Client: What chemical problem does this site on the protease inhibitor I42 family protein pose?

Consultant: It mixes aromatic rings, leucine and prolines with charged, polar loops. A binder has to cover greasy surface while leaving charges and backbone groups either paired or in water.

Client: Here is the target: MRRFLCCCIAAFGLSPNCWADKVLTQLEHQKTVVLKPKESLTVKLPTNPSTGYLWFLESSDTQADTLQLTQDWKFIPRDKNQRQPIGDTTWRFTAKQAGEVTLRFIYRKPWQGPEIEPLDIREYRLVVSEQG

And the starting design, a 65-residue minibinder: DLAGYRFFKGMSPKQLQENFLLIFKRAAQAEVAELRAEGRLEEAERVRRRFERFERRFLRKLAAQ

In silico complex, binder last:
Amino acid sequence: MRRFLCCCIAAFGLSPNCWADKVLTQLEHQKTVVLKPKESLTVKLPTNPSTGYLWFLESSDTQADTLQLTQDWKFIPRDKNQRQPIGDTTWRFTAKQAGEVTLRFIYRKPWQGPEIEPLDIREYRLVVSEQG
Amino acid sequence: DLAGYRFFKGMSPKQLQENFLLIFKRAAQAEVAELRAEGRLEEAERVRRRFERFERRFLRKLAAQ
């Protein structure tokens, strides 16, 4: 495992368990990401709500003990695009106990159900491990 | 209309989120109307109900901030 996540030299300027967040975007689709307990993760997905589409986090019954959602979705617009509300939808999570979680985000209209294929899907496999 | 260039200017975060809900509401109402005009009444009702569920969840999220 890369030691990049262990920014221990900078830990004196941050909380003991808060290194810089790992950030997942559409580019990390289907990749595996390793976290240690108490590490934070941000998922940041480009969104154009003017088209009627939003990202939705699908529920998972395996998330509660392994990965905690610490910020439900938040949309951050890009100020330079005043004609269209283009921006990023973000979620923040904190790793808890060792385990594995798959996060699945779907891009759909809020009123679409499972009978209609979502416009896009992003999945991330997260492994929370106390070992390096 | 839905992409009006003034949606972002001078808005607080709360006003911005309220404008997103308005955008989605108008889009959902337009889809319901189109489905009804085509005689697809059960599909129209599903869209309407799903939007109301989304709207309630969204409003609860706003109230919690």
């Amino acid at each position: 495992m890369r030691r990049f996540l262990c920014c221990c030299i900078a830990a004196f300027g941050l909380s003991p368990n808060c290194w810089a967040d790992k950030v997942l975007t559409q580019l990390e689709h289907q990749k595996t990401v390793v976290l240690k307990p108490k590490e934070s993760l941000t998922v940041k997905l480009p969104t154009n709500p003017s088209t009627g589409y939003l990202w939705f986090l699908e529920s998972s019954d395996t998330q509660a003990d392994t990965l905690q959602l610490t910020q439900d979705w938040k949309f951050i617009p890009r100020d330079k695009n005043q004609r269209q509300p283009i921006g990023d939808t973000t979620w923040r999570f904190t790793a808890k106990q060792a385990g594995e979680v798959t996060l699945r985000f779907i891009y759909r209209k809020p009123w679409q159900g499972p009978e209609i294929e979502p416009l896009d899907i992003r999945e991330y496999r997260l492994v929370v491990s106390e070992q390096g | 209309d839905l992409a009006g260039y003034r949606f972002f200017k001078g808005m607080s975060p709360k006003q911005l989120q309220e404008n997103f809900l308005l955008i989605f509401k108008r889009a959902a109402q337009a889809e319901v109307a189109e489905l009804r005009a085509e005689g697809r009444l059960e599909e129209a009702e599903r869209v309407r109900r799903r939007f109301e569920r989304f709207e309630r969840r969204f409003l609860r999220k706003l109230a919690a901030q």

How should I read the outcomes?

Consultant: Structures and outcomes alike reflect a computed picture of the interface, with nothing measured at the bench.

Client: The first trial changes the binder by p.Phe8Val + p.Lys9Ala + p.Phe54Arg. What happens?

Consultant: Loop residue Phe8 lies against target Pro77, Gln84 and Pro85, Lys9 has no steady partner, and Phe54, in helix 2, covers target Leu54, Phe56 and Pro110. The combination is strongly disfavored by the calculation, with no reliable placement of the binder. Charge on a greasy patch may contribute, but the substitutions are not separated.

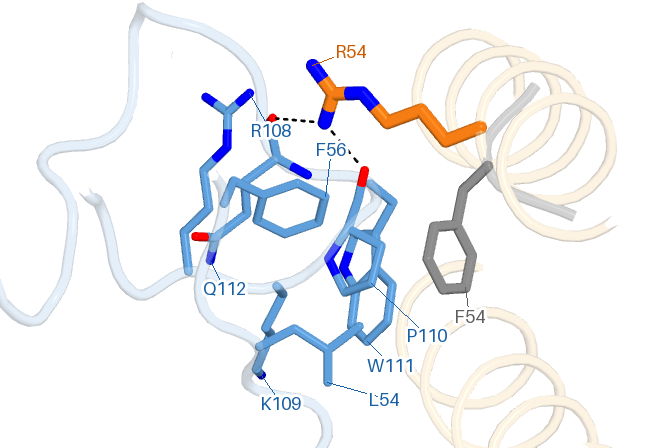
Binder p.Phe54Arg near target Leu54, Phe56 and Pro110, with the old side chain gray, the new orange and target residues blue. The close-ups each come from a single predicted structure, whose polar contacts are dashed; the description keeps to bonds found in a majority of the models.

Client: What about p.Phe7Pro + p.Leu16Glu + p.Lys61Ile?

Consultant: Phe7 makes no lasting contact, Leu16 in helix 1 meets target Pro77, and Lys61 in helix 2 touches target Trp73 and hydrogen-bonds to its backbone. The modelled interface improves, making this the parent sequence, on which further trials build. Glu16 forms a salt bridge with target Lys80, whose backbone now pairs with that of binder Lys9. Pro7 grazes that target loop, and Ile61 meets target Asp72. Better loop pairing may be responsible, though no substitution can take sole credit.

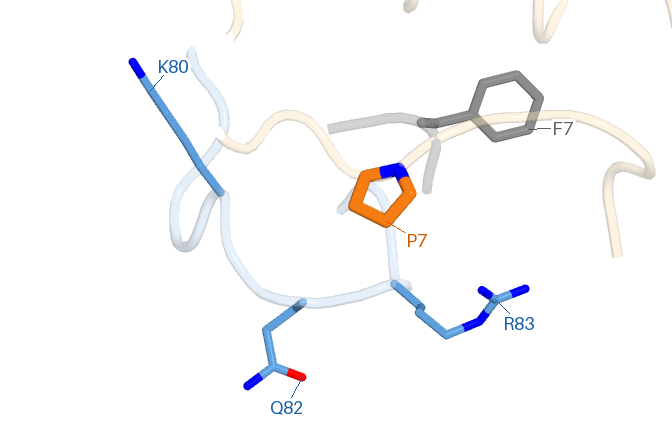
Binder p.Phe7Pro beside target Lys80, Gln82 and Arg83.

Client: And p.Lys9Glu?

Consultant: Lys9 makes that backbone hydrogen bond to target Lys80. Predicted affinity is about the same, so the parent stays. Glu9 keeps the bond, which suggests that side-chain charge matters little here.

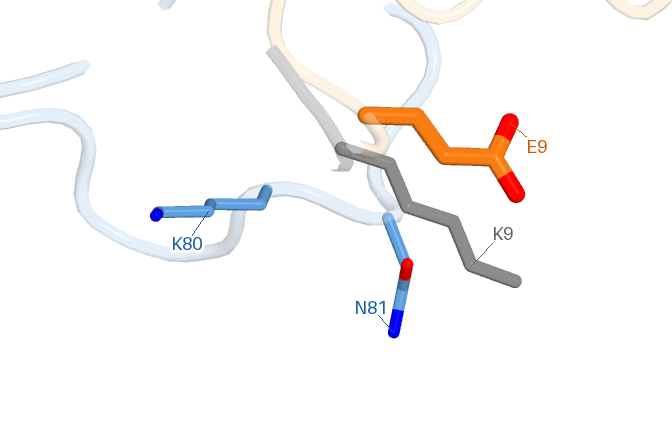
Binder p.Lys9Glu with target Lys80 and Asn81.

Client: How does p.Gln17Phe + p.Phe20Glu + p.Glu31His fare?

Consultant: Along helix 1, Gln17 hydrogen-bonds to the backbone of target Phe75, Phe20 sits among target Pro49, Leu54, Trp73 and Phe75, and Glu31 touches target Trp111. The modelled interface deteriorates sharply, and no dependable binding arrangement emerges. Burying a carboxylate at position 20 is a plausible cause, although the other substitutions may share the blame.

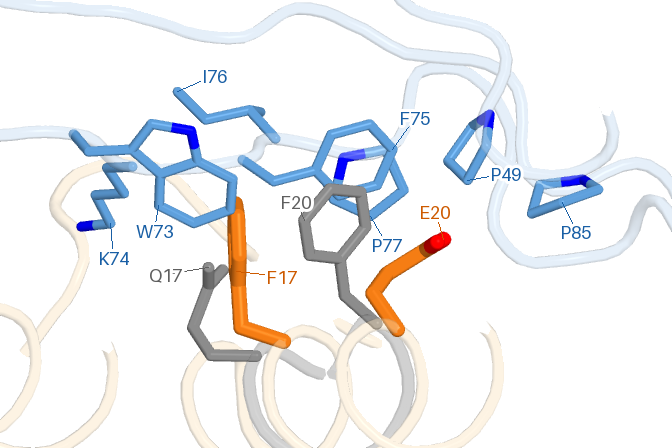
Binder p.Phe20Glu + p.Gln17Phe, laid onto the earlier pose, near target Pro49, Trp73 and Phe75.

Client: What comes of p.Leu2Phe + p.Phe24Asp + p.Val47Asn?

Consultant: Leu2 touches target Ser50, and Val47 target Trp111. Phe24, in helix 1, spans target Pro49, Gly52, Tyr53, Leu54 and Pro110. Predicted affinity is lower. The binder shifts, Phe2 finds no steady partner and Asp24 only skims the surface, while Asn47 still meets the tryptophan. Aspartate probably suits this largely nonpolar patch poorly, but its effect is not isolated.

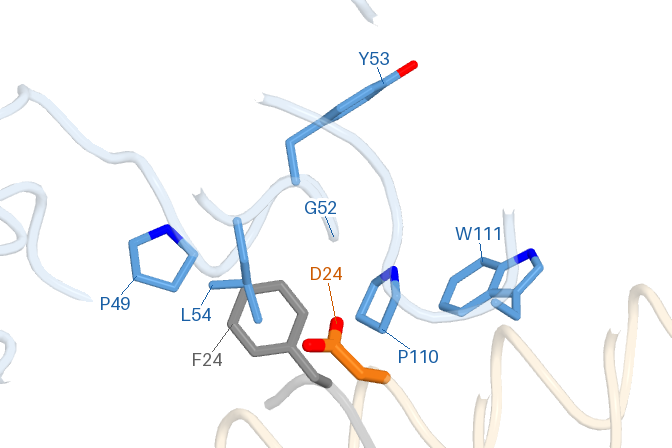
Binder p.Phe24Asp with target Pro49, Gly52, Leu54 and Pro110.

Client: Next is p.Pro7Gln + p.Phe20Ile + p.Gln65Met.

Consultant: Pro7 brushes the target's Lys80 loop, Phe20 occupies its hydrophobic patch, and terminal Gln65 bonds to the backbone of target Trp73. The calculation has no clear preference, and the parent stays. Ile20 retains target Pro49 and Phe75, Gln7 bonds to the backbone of target Asn81, and Met65 grazes target Lys74. A smaller hydrophobe seems acceptable at position 20, unless gains and losses cancel.

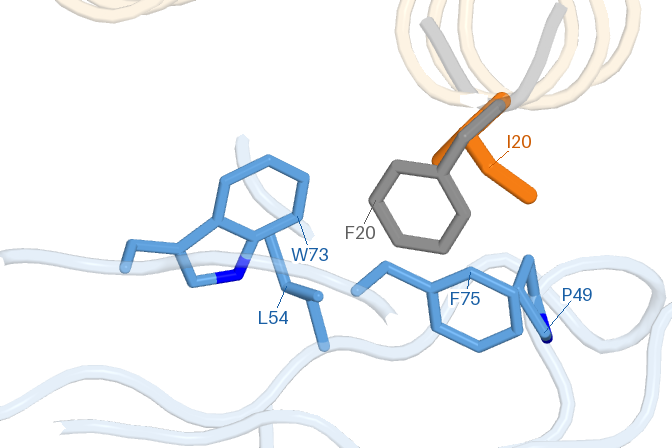
Binder p.Phe20Ile among target Pro49, Leu54, Trp73 and Phe75.

Client: And p.Glu31Asp + p.Arg50Pro + p.Phe54Lys?

Consultant: Glu31 and Arg50 both lean on target Trp111, Arg50 also pairs with target Glu115, and Phe54 covers its nonpolar patch. This set is disfavored by the calculation. In a shifted pose, Asp31 gains a salt bridge to target Lys109 and a hydrogen bond to the tryptophan, but Pro50 and Lys54 disengage. Proline may distort helix 2, and lysine probably replaces the ring poorly.

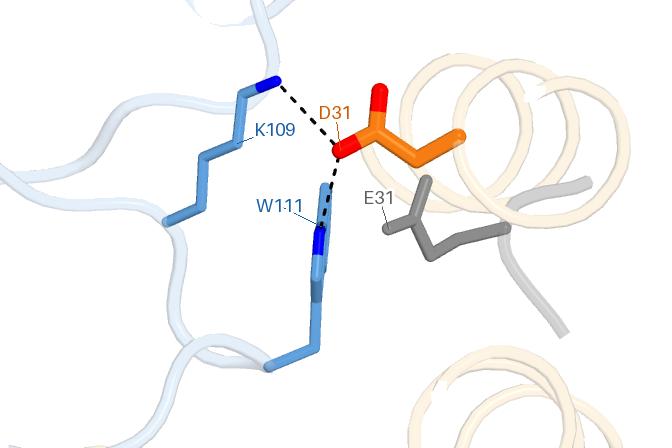
Binder p.Glu31Asp beside target Lys109 and Trp111.

Client: What does p.Phe54Lys do alone?

Consultant: It removes the ring resting on target Leu54, Phe56 and Pro110. Predicted affinity is far lower, and the binder cannot be placed with confidence. This patch apparently needs nonpolar cover. The contacts don't explain why the preceding combination suffers less.

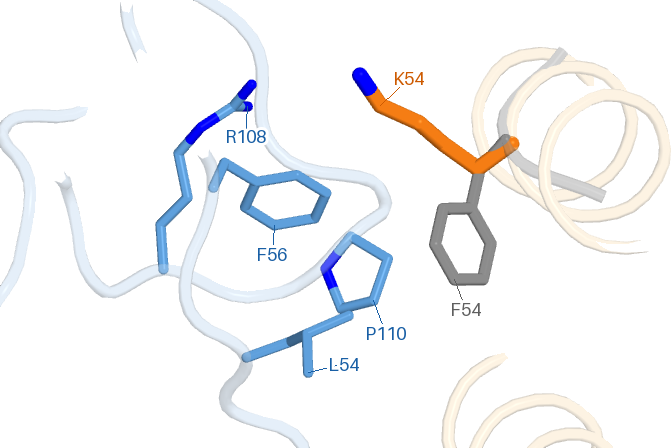
Binder p.Phe54Lys near target Leu54, Phe56, Arg108 and Pro110.

Client: How about p.Phe58Ile?

Consultant: Phe58, a turn further along helix 2, lies against target Trp73. The modelled interface deteriorates. Ile58 still reaches the same partner, so contacts alone don't explain it; perhaps a flat ring covers the indole better than a branched chain does.

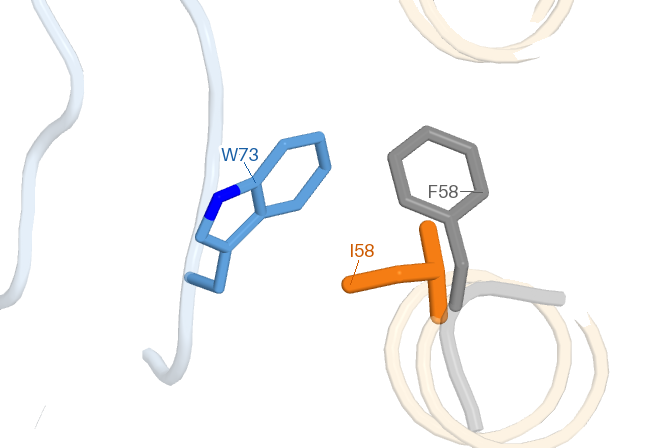
Binder p.Phe58Ile with target Trp73.

Client: And p.Lys9Gly?

Consultant: Lys9 pairs backbone to backbone with target Lys80. The substitution is heavily disfavored by the calculation. That bond disappears, as does the contact of binder Phe8 with the same lysine. Since glutamate is tolerated here, glycine's flexibility is a likelier culprit than the lost charge.

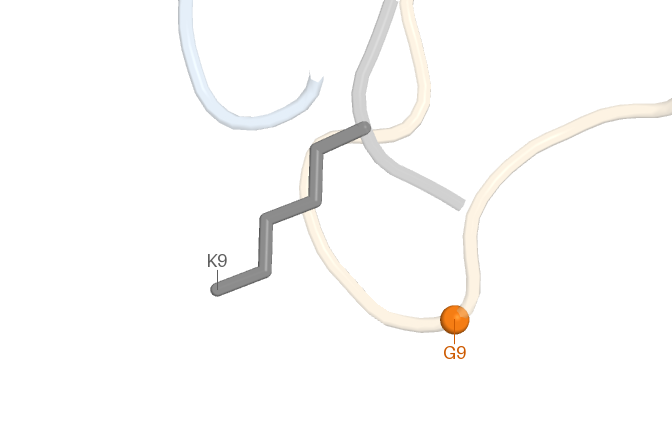
Binder p.Lys9Gly, with the old binder laid onto the new pose and no target residue close enough to draw.

Client: What happens with p.Phe24Leu?

Consultant: Phe24 spans target Pro49, Gly52, Tyr53, Leu54 and Pro110. Predicted affinity is higher, and this becomes the parent sequence. Leu24 keeps target Pro49, Gly52 and Leu54, while binder Tyr5 and Ile23 gain contact with target Ser50. A smaller side chain that remains nonpolar, unlike aspartate, may let its neighbors settle closer.

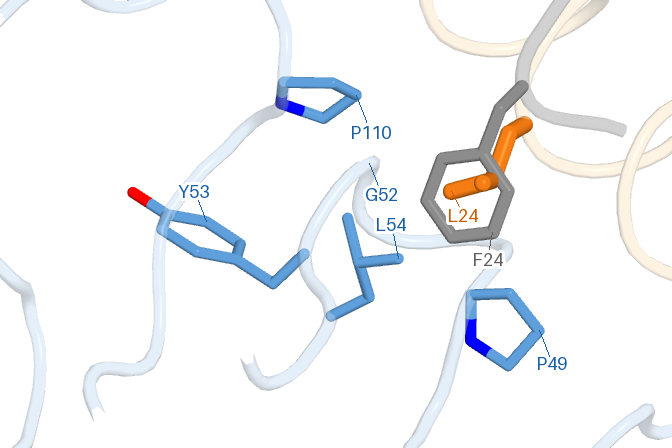
Binder p.Phe24Leu among target Pro49, Gly52, Tyr53, Leu54 and Pro110.

Client: Then p.Tyr5Leu?

Consultant: Loop residue Tyr5 touches target Ser50 and Pro85 and makes a backbone hydrogen bond with target Arg83. The substitution is favored by the calculation and joins the parent sequence. Leu5 rests on target Gln84 instead. Several contacts elsewhere vanish, so the gain has no obvious structural explanation.

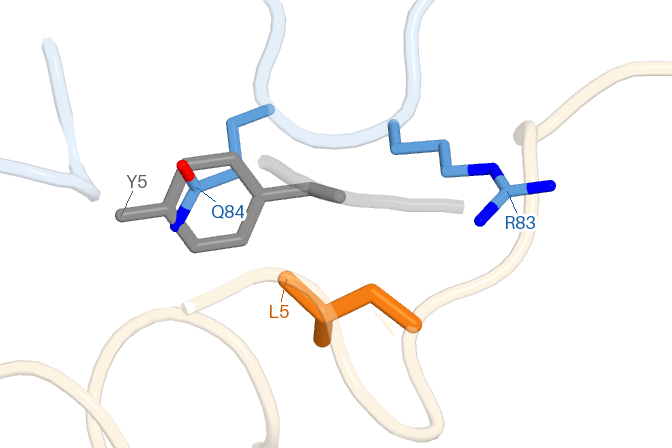
Binder p.Tyr5Leu near target Arg83 and Gln84, with the old binder laid onto the new pose.

Client: What of p.Lys9Phe + p.Ala27Leu + p.Phe54Tyr?

Consultant: Lys9 holds target Lys80, Ala27 in helix 1 lightly brushes target residues including Ser50 and Trp111, and Phe54 covers target Leu54, Phe56 and Pro110. The modelled interface deteriorates greatly. Yet Phe9 keeps the backbone bond, Leu27 meets the serine and tryptophan, and Tyr54 retains the old partners. Crowding at position 27 or a buried hydroxyl at 54 could be responsible, but neither is isolated.

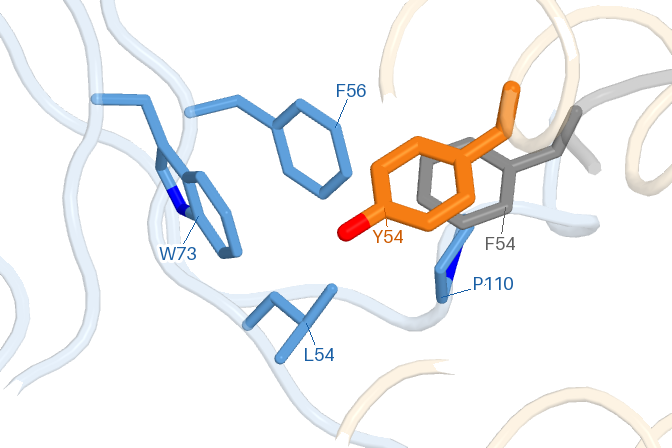
Binder p.Phe54Tyr with target Leu54, Phe56, Trp73 and Pro110.

Client: And p.Ile61Lys, restoring the starting residue?

Consultant: In this parent, Ile61 has no steady partner. Predicted affinity is essentially unchanged, so isoleucine stays. Lys61 touches target Asp72 and Trp73 and regains its bond to the latter's backbone, apparently with little net benefit.

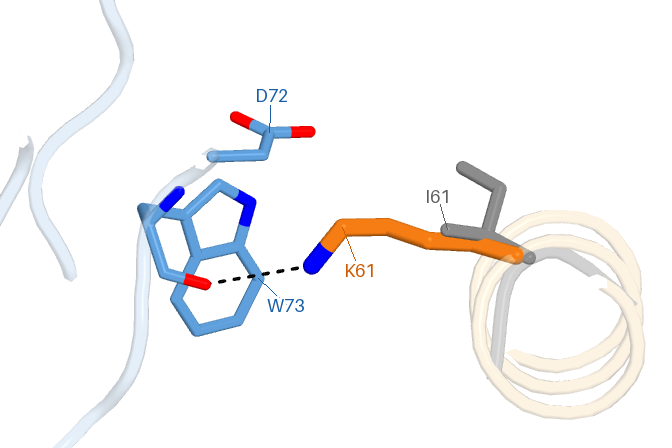
Binder p.Ile61Lys beside target Asp72 and Trp73.

Client: How does p.Glu31Gln compare?

Consultant: Glu31 now forms a salt bridge with target Lys109, and both touches and hydrogen-bonds to target Trp111. The modelled interface holds level, and the parent is kept. Gln31 preserves the tryptophan contacts without the bridge, suggesting that the charge pair is dispensable.

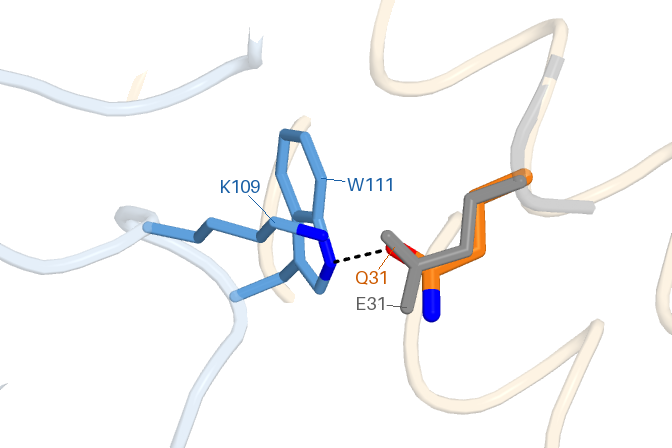
Binder p.Glu31Gln with target Lys109 and Trp111.

Client: And p.Glu31Pro?

Consultant: The same links to target Lys109 and Trp111 are at stake. Proline is neither favored nor disfavored by the calculation, and is not adopted. Pro31 still touches the tryptophan, but both polar links go, as does binder Arg50's bridge to target Glu115. Competition from water may make such bonds worth little.

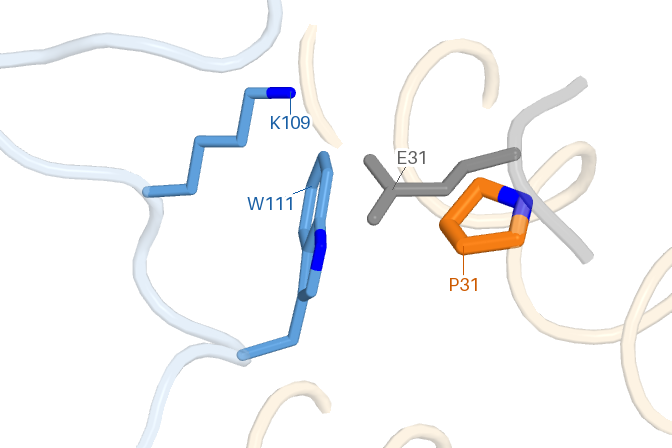
Binder p.Glu31Pro near target Lys109 and Trp111.

Client: What about p.Arg50Ala?

Consultant: Arg50, in helix 2, lies on target Trp111, bonds to its backbone and pairs with target Glu115. Predicted affinity stays about level, leaving the parent in place. Ala50 keeps only the packing against the tryptophan, so arginine's polar contacts appear optional.

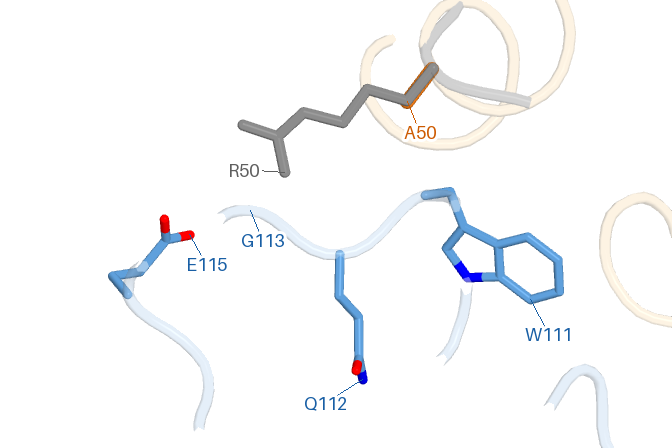
Binder p.Arg50Ala with target Trp111, Gln112, Gly113 and Glu115.

Client: Which design comes out best overall?

Consultant: The one carrying p.Tyr5Leu + p.Phe7Pro + p.Leu16Glu + p.Phe24Leu + p.Lys61Ile. Its interface is confidently modelled, and its predicted affinity is far higher than the starting design's. Its sequence is: DLAGLRPFKGMSPKQEQENFLLILKRAAQAEVAELRAEGRLEEAERVRRRFERFERRFLRILAAQ

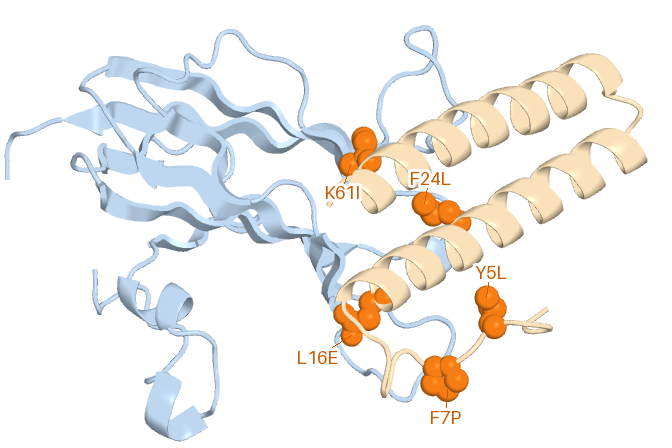
The final complex, with the target pale blue, the binder pale orange and side chains differing from the start as orange spheres.

Client: So what does this target want from a binder?

Consultant: The predictions favor nonpolar cover from both helices. That means phenylalanine at binder position 54 over target Leu54, Phe56 and Pro110, phenylalanine rather than isoleucine at 58 against target Trp73, and leucine rather than phenylalanine at 24. Position 20 probably needs a hydrophobe too.

They also favor a binder loop paired with the backbone of target Lys80 through positions 8 and 9, with Leu5 nearby. Binder Pro7 and Glu16 accompany that arrangement, though their separate contributions are unknown. Around target Trp111, binder positions 31 and 50 can give up their salt bridges at little predicted cost.

The predictions argue against lysine at binder position 54 and glycine at 9 and, less certainly, against acidic side chains at 20 or 24.